# Nanobody design against an alanine acetyltransferase

A binder at this site had to cover hydrophobic side chains while accommodating the hydroxyls and charges among them. The surface combined a serine-rich helix, aromatic loops, and both acidic and basic residues. The target was alanine acetyltransferase from Gluconobacter wancherniae, possibly a single domain of it, and the binder was a nanobody (VHH). All structures were modeled, so every effect on binding is a prediction rather than a measurement.

Target sequence: MTLHDIRVSRLGSGCEALLAAMHAEAFEAGEVWDEASFGSLLSIRGTEAIVAMVEGQPAGFLLLRTIADESEILTLAVRPNVRRLGIGACLVRESMKDYSVFLEVSVLNKGALRLYKRCGFSEVGCRSSYYADGSDALVLLFKP

Starting nanobody: EVQLVESGGGLVQAGGSLRLSCVASGITGISDLMAWYRQPPGNERDWVATIGVESTNYADSVKGRFTVSRDNAKNTLYLQMNSLEPEDTATYYCWDLFRRIWGQGTLVTVSS

The two are predicted to dock like this:
């Protein structure tokens, strides 16, 4: 028996309310993307959601944009009640299957930084004072 | 430090027009995905419009009356508001979605 059967699906338009609900559970109120935001994000060419299901229930997602053989992770959210099941790593590794992947993440987000580095991402840059709290964004890259 | 600064708000009679600006300071430009929100007095902040690289989307209540645009050379986002109604009275905020930065807001008051 596998205690942590994680199934992933790639979704486009139509899942905005689900993504917004999971994002609101995972982020502070001032940082949450609402349903309108996900509508706009999913309308960008090359954008899709990778949604993780555990026991038939949505557990988290990763929003990915792919253009010209390069992908960007736009956000990653895992529902708090299922965080220790490897869902984040599963989503990240699914995003890395085809192309180079880059992302930006706050230097203060130590958990996400540890996760991405464990999955094989390297630091390749930094954007000073990028976020509202004044924190820098690290630019991470994975080349397959 | 990155800041977004809205301007162009004020008092206008119903049927009138205003153009709001949102200027990014302290960095090189606004993000590819920007939005306008508004907060009517005593109410929650509501989405108005979003502009991306290839598409623009509007709330139903403002379609045909409001136009969002950008001038990347000036690091500026605009909201042209026409045929204003008293229900458009609100503090208007710009939102840089990727940086997760709100502007300070500019008040628009539409008198009947």
């Amino acid at each position: 028996m596998t205690l942590h059967d994680i199934r992933v699906s790639r979704l486009g338009s139509g899942c905005e309310a689900l993504l917004a609900a999971m994002h609101a559970e995972a982020f502070e109120a001032g940082e949450v993307w609402d349903e309108a935001s996900f509508g706009s994000l999913l309308s960008i060419r090359g954008t899709e959601a990778i949604v993780a299901m555990v026991e038939g229930q949505p557990a988290g997602f990763l929003l990915l944009r792919t253009i010209a053989d390069e992908s960007e992770i736009l956000t990653l959210a895992v529902r708090p009640n299922v965080r220790r099941l490897g869902i984040g790593a599963c989503l990240v590794r699914e995003s890395m299957k085809d192309y180079s992947v880059f992302l930006e993440v706050s230097v203060l987000n130590k958990g996400a930084l540890r996760l991405y580095k464990r999955c094989g991402f390297s630091e390749v840059g930094c954007r000073s004072s990028y976020y509202a709290d004044g924190s820098d964004a690290l630019v991470l890259l994975f080349k397959p | 430090e990155v800041q977004l600064v809205e301007s162009g708000g004020g008092l206008v009679q119903a049927g009138g027009s205003l153009r709001l600006s949102c200027v990014a300071s302290g960095i090189t430009g606004i993000s590819d995905l920007m939005a306008w929100y508004r907060q009517p007095p005593g109410n929650e902040r509501d989405w108005v419009a979003t502009i991306g690289v290839e598409s623009t989307n509007y709330a139903d209540s403002v379609k045909g009356r409001f136009t969002v645009s950008r001038d990347n050379a000036k690091n500026t986002l605009y909201l042209q508001m026409n045929s204003l109604e008293p229900e458009d009275t609100a503090t208007y905020y710009c939102w840089d979605l990727f940086r997760r930065i709100w502007g300070q807001g500019t008040l628009v008051t539409v008198s009947s």

Numbering is sequential along each chain, with no antibody scheme applied. Each variant was built on and compared with the template, the best design up to that point.

## 1. R100G

R100G, in CDR3, was predicted to destabilize the complex severely. The arginine had lain against target F27, E31 and W33, while the glycine variant could not be placed reliably. Removing the side chain probably left that surface uncovered and may have loosened the loop.

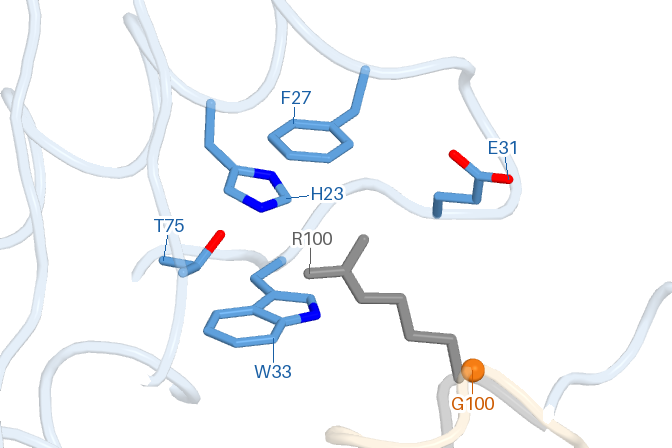
R100G beside target F27, E31 and W33, with the old side chain gray, the new one orange and target residues blue. These views use one predicted model apiece and draw its polar contacts as dashes; the text follows the consensus of the predictions, so the two can differ.

## 2. L97V

With L97V, also in CDR3, predicted affinity was far lower. Leucine had touched target W33, S37 and L41, and its backbone had hydrogen-bonded to W33. The variant had no dependable binding mode. Valine is shorter and branches next to the backbone, so it may have fitted this spot poorly.

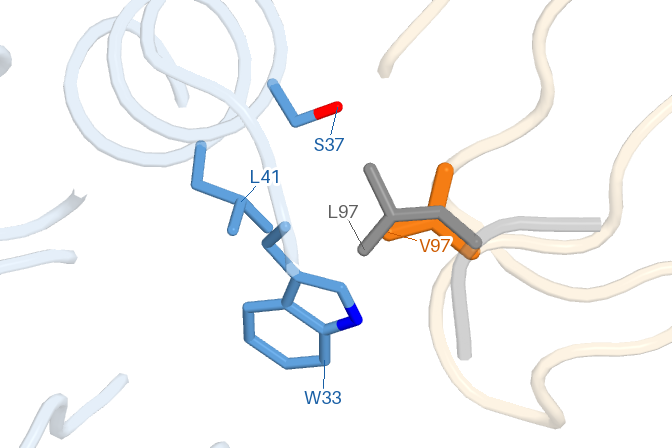
L97V with target W33, S37 and L41.

## 3. F98L

The CDR3 mutation F98L was predicted to bind much worse. The phenylalanine had rested on a hydrophobic patch formed by target W33, L41 and L74. With leucine the pose was uncertain, suggesting that the patch needed the broad, flat ring.

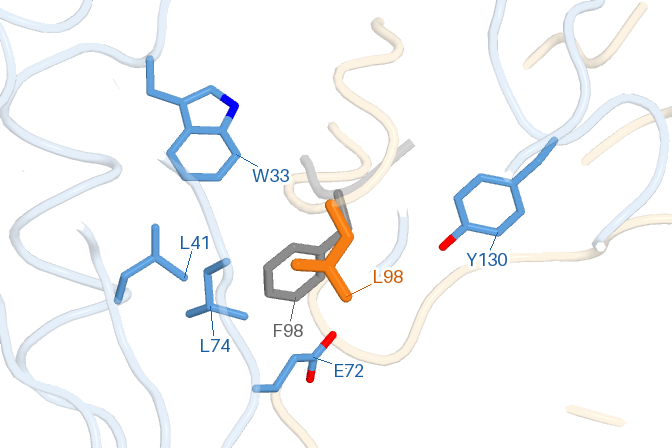
F98L among target W33, L41 and L74.

## 4. L97F

L97F was predicted to destabilize the complex greatly. Leucine's fit against target W33, S37 and L41 gave way to an unreliable model. Since a smaller and a larger hydrophobic residue had both fared badly, this CDR3 position seemed to select for shape.

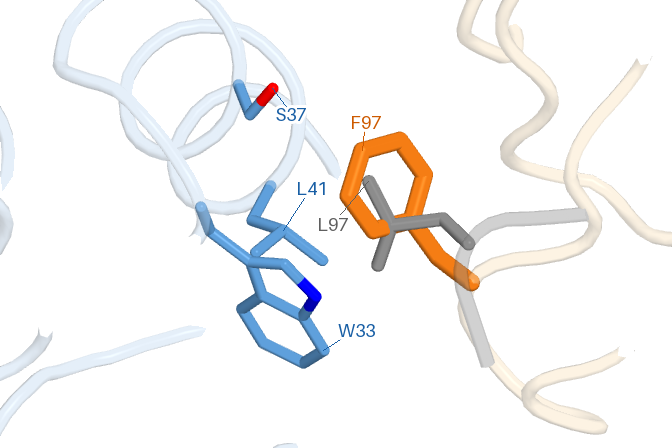
L97F with target W33, S37 and L41.

## 5. E54R

Predicted affinity was much lower for E54R, in CDR2. The glutamate had formed a salt bridge with target R45, and no convincing pose emerged after the charge was reversed. Repulsion from the target's arginines was a plausible cause.

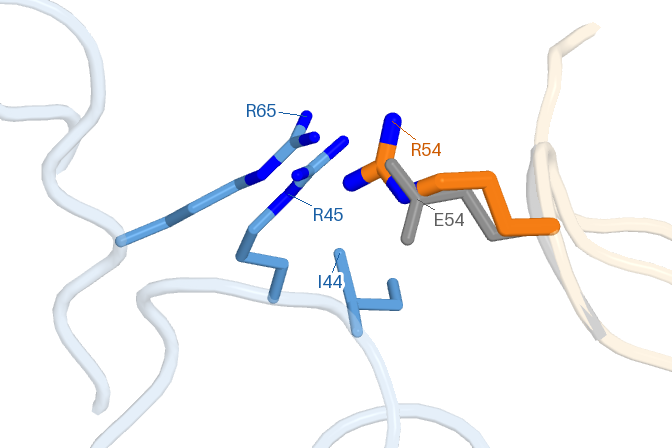
E54R, laid onto the earlier design's pose, near target I44, R45 and R65.

## 6. E54D and S55V

Together, the CDR2 mutations E54D and S55V were predicted to bind better, and the variant became the template. Aspartate kept the negative charge but lost the bridge to target R45 and had no consistent partner. Binder S55 had grazed target S43, whereas valine brushed S40, S43 and I44. Such light contacts did not clearly explain the gain, and neither mutation was tested alone.

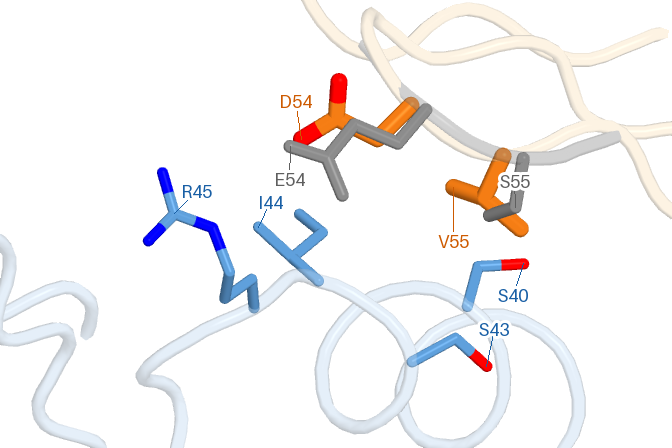
E54D and S55V with target S40, S43, I44 and R45.

## 7. T50N

T50N, in CDR2, was predicted to bind far worse. Threonine had sat against target S40 and hydrogen-bonded to it, but the asparagine variant found no trustworthy orientation. Asparagine can also form hydrogen bonds, so polarity alone appeared insufficient here.

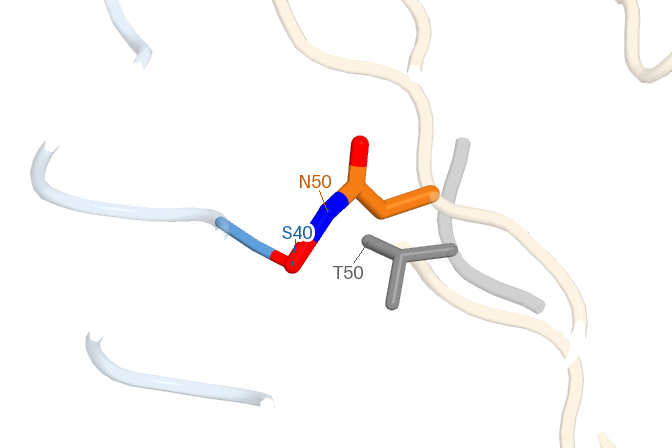
T50N beside target S40.

## 8. N57K

The CDR2 mutation N57K was predicted to stabilize the complex and joined D54 and V55 in the template. Asparagine had only skimmed target S40 and S43, while lysine hydrogen-bonded to the backbone of G39. Its greater length probably let it reach a carbonyl on the helix.

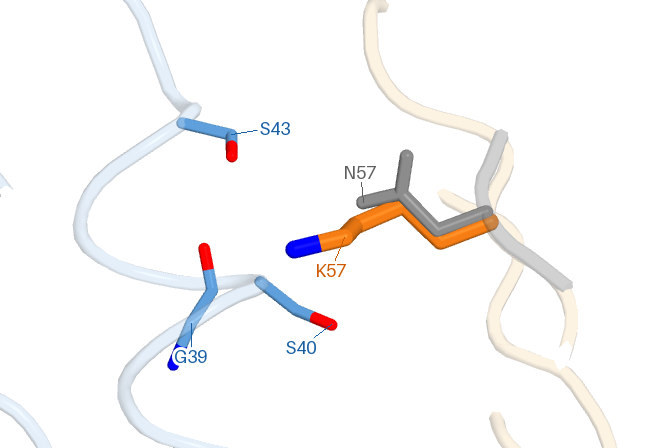
N57K with target G39, S40 and S43.

## 9. R100H

For R100H, in CDR3, predicted affinity was lower. In this template the arginine lay on target E31 and W33. Histidine kept E31 but traded W33 for Y131. Elsewhere, binder L33 met target I44, binder F98 met L74, and binder R99 made a backbone-to-backbone hydrogen bond with A132. These additions apparently did not make up for arginine's reach or its charge near E31.

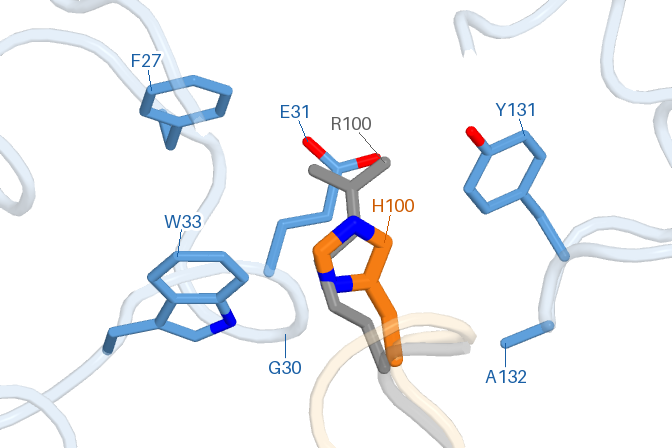
R100H with target F27, E31, W33 and Y131.

## 10. G52L

G52L, in CDR2, was predicted to destabilize the complex. Glycine had made no lasting contact, whereas leucine reached target I44 and R65. Binder L33, W47 and V55 also gained contacts, with target W33, S40 and I44 respectively. However, binder L97 lost target S37 and L41, and binder F98 lost L41 as well. The added bulk seemed to shift the nanobody at the expense of its CDR3 packing.

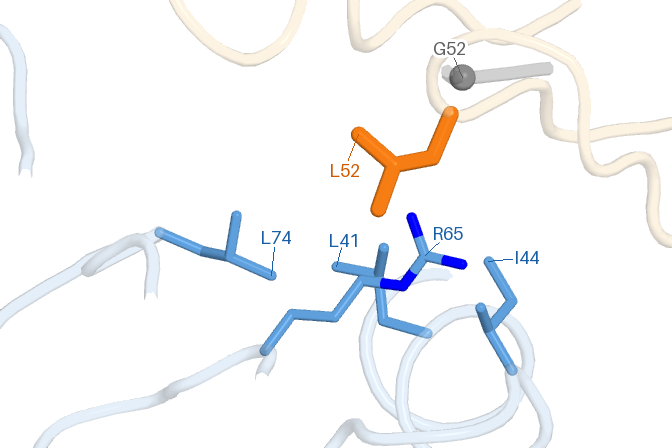
G52L, with the old binder laid onto the new pose, near target L41, I44, R65 and L74.

## 11. L33E and I101L

The variant combining L33E in CDR1 with I101L in CDR3 was predicted to bind much worse. Binder L33 had covered target L41, and binder I101 had rested on Y131 and A132. The new pose was too uncertain to interpret. A carboxylate against L41 could be costly, but the effect could not be separated from the altered branching at position 101.

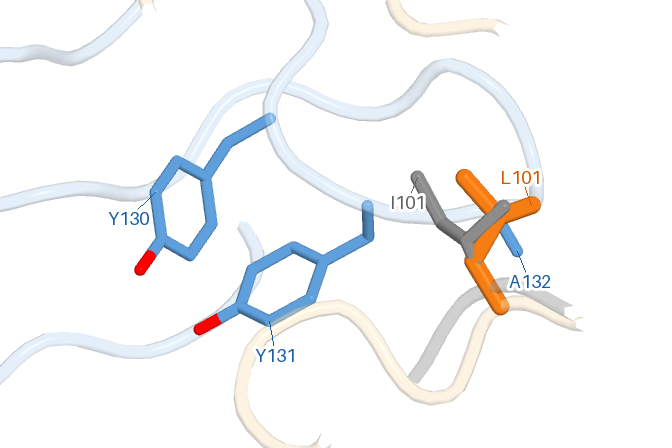
I101L, laid onto the earlier design's pose, with target Y130, Y131 and A132.

## 12. R100S

R100S gave a far lower predicted affinity. Serine still touched target E31 but lost W33. As with histidine, binder F98 gained target L74 and binder R99 gained the backbone bond to A132. The result again suggested that a shorter, uncharged residue could not stand in for this CDR3 arginine.

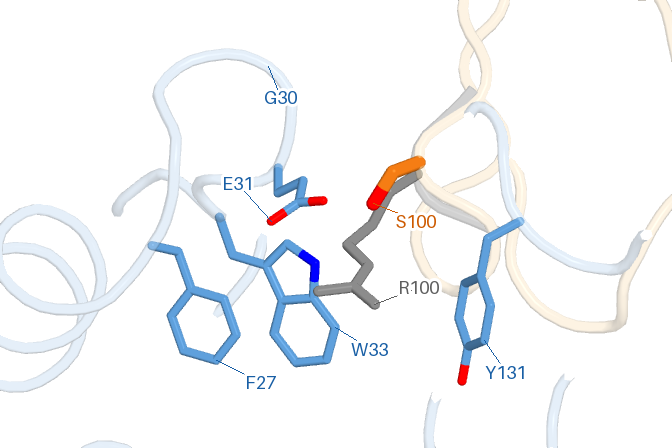
R100S with target F27, E31 and W33.

## 13. R99V and R100L

Paired in CDR3, R99V and R100L were predicted to destabilize the complex severely. Binder R99 had leaned on target Y130, and binder R100 on E31 and W33. Without them, the model settled on no credible arrangement. This matched the other replacements of R100, although R99V may also have contributed.

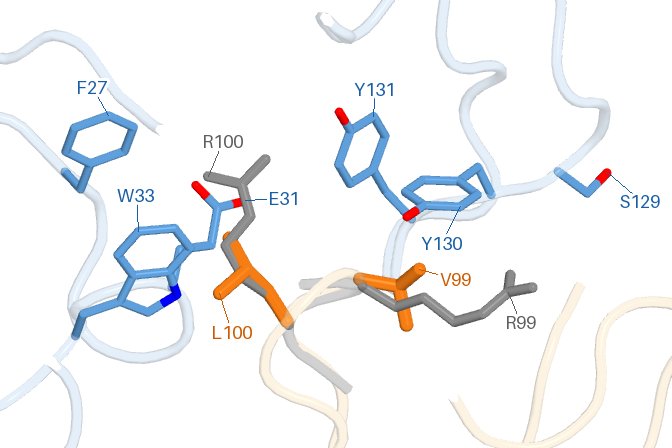
R99V and R100L, laid onto the earlier design's pose, near target F27, E31, W33 and Y130.

## 14. T50Y

Predicted affinity was far lower with T50Y. The CDR2 threonine had packed against and hydrogen-bonded to target S40, and the tyrosine variant lacked a reliable pose. Tyrosine also carries a hydroxyl, but at the far end of a ring that may have been too long for the space beside the helix.

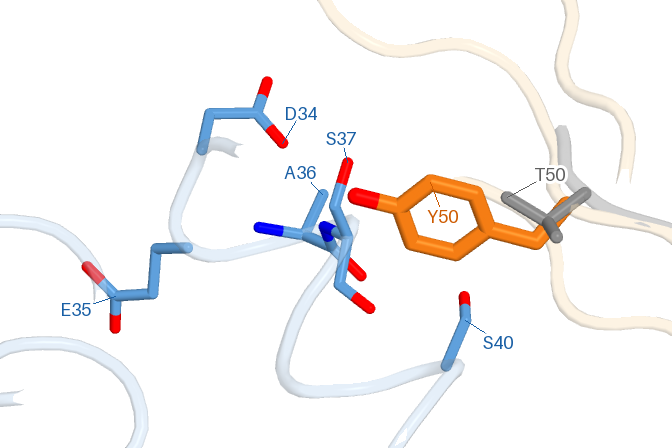
T50Y, laid onto the earlier design's pose, near target A36, S37 and S40.

## 15. T50H

T50H was predicted to bind better and was kept. Where threonine had engaged only target S40, histidine lay across A36, S37 and S40 and hydrogen-bonded to both serines. Binder V55 also settled onto target S40, binder K57 bonded to S43, and binder F98 reached L74. The compact imidazole ring probably offered a mix of packing and hydrogen-bond geometry that asparagine and tyrosine could not.

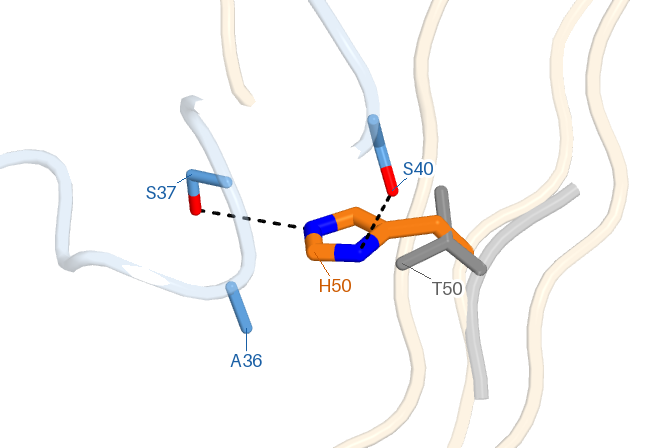
T50H with target A36, S37 and S40.

## The final design

The best design overall carried T50H, E54D, S55V and N57K, all in CDR2. It was predicted to bind far better than the starting nanobody, and its interface was modeled with confidence. In this model, binder D54 formed a salt bridge with target R65.

Final nanobody: EVQLVESGGGLVQAGGSLRLSCVASGITGISDLMAWYRQPPGNERDWVAHIGVDVTKYADSVKGRFTVSRDNAKNTLYLQMNSLEPEDTATYYCWDLFRRIWGQGTLVTVSS

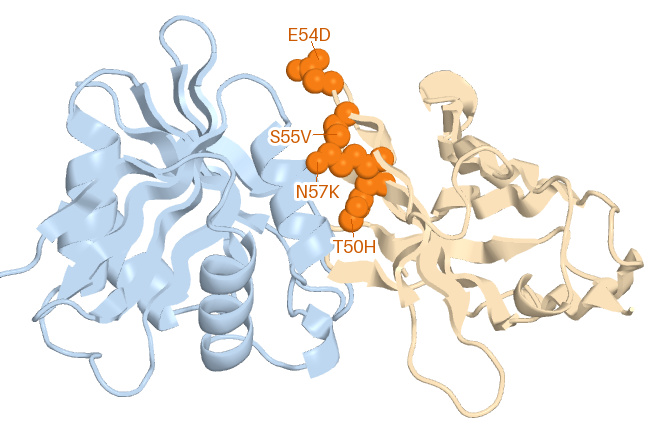
The final complex, with the target pale blue, the binder pale orange and the side chains that differ from the start as orange spheres.

## What this target wants

The predictions favored keeping the original CDR3: leucine at 97 and an aromatic ring at 98 against target W33 and L41, and a long, positive arginine at 100 beside F27 and E31. Binder L33 on target L41, R99 on Y130, and I101 on Y131 and A132 also belonged to the interface, though they were only mutated in pairs. Framework residues Y37, W47 and W102 met target D34, A36 and G30 respectively, and were untested.

In CDR2, the predictions favored a compact, hydrogen-bonding ring at 50 for the helix serines and a long donor such as lysine at 57. Aspartate at 54 and valine at 55 were favored as a pair. They argued against bulk at 52, positive charge at 54, asparagine or tyrosine at 50, resizing 97, shrinking 98 or 100, and gaining peripheral contacts at the cost of CDR3 packing.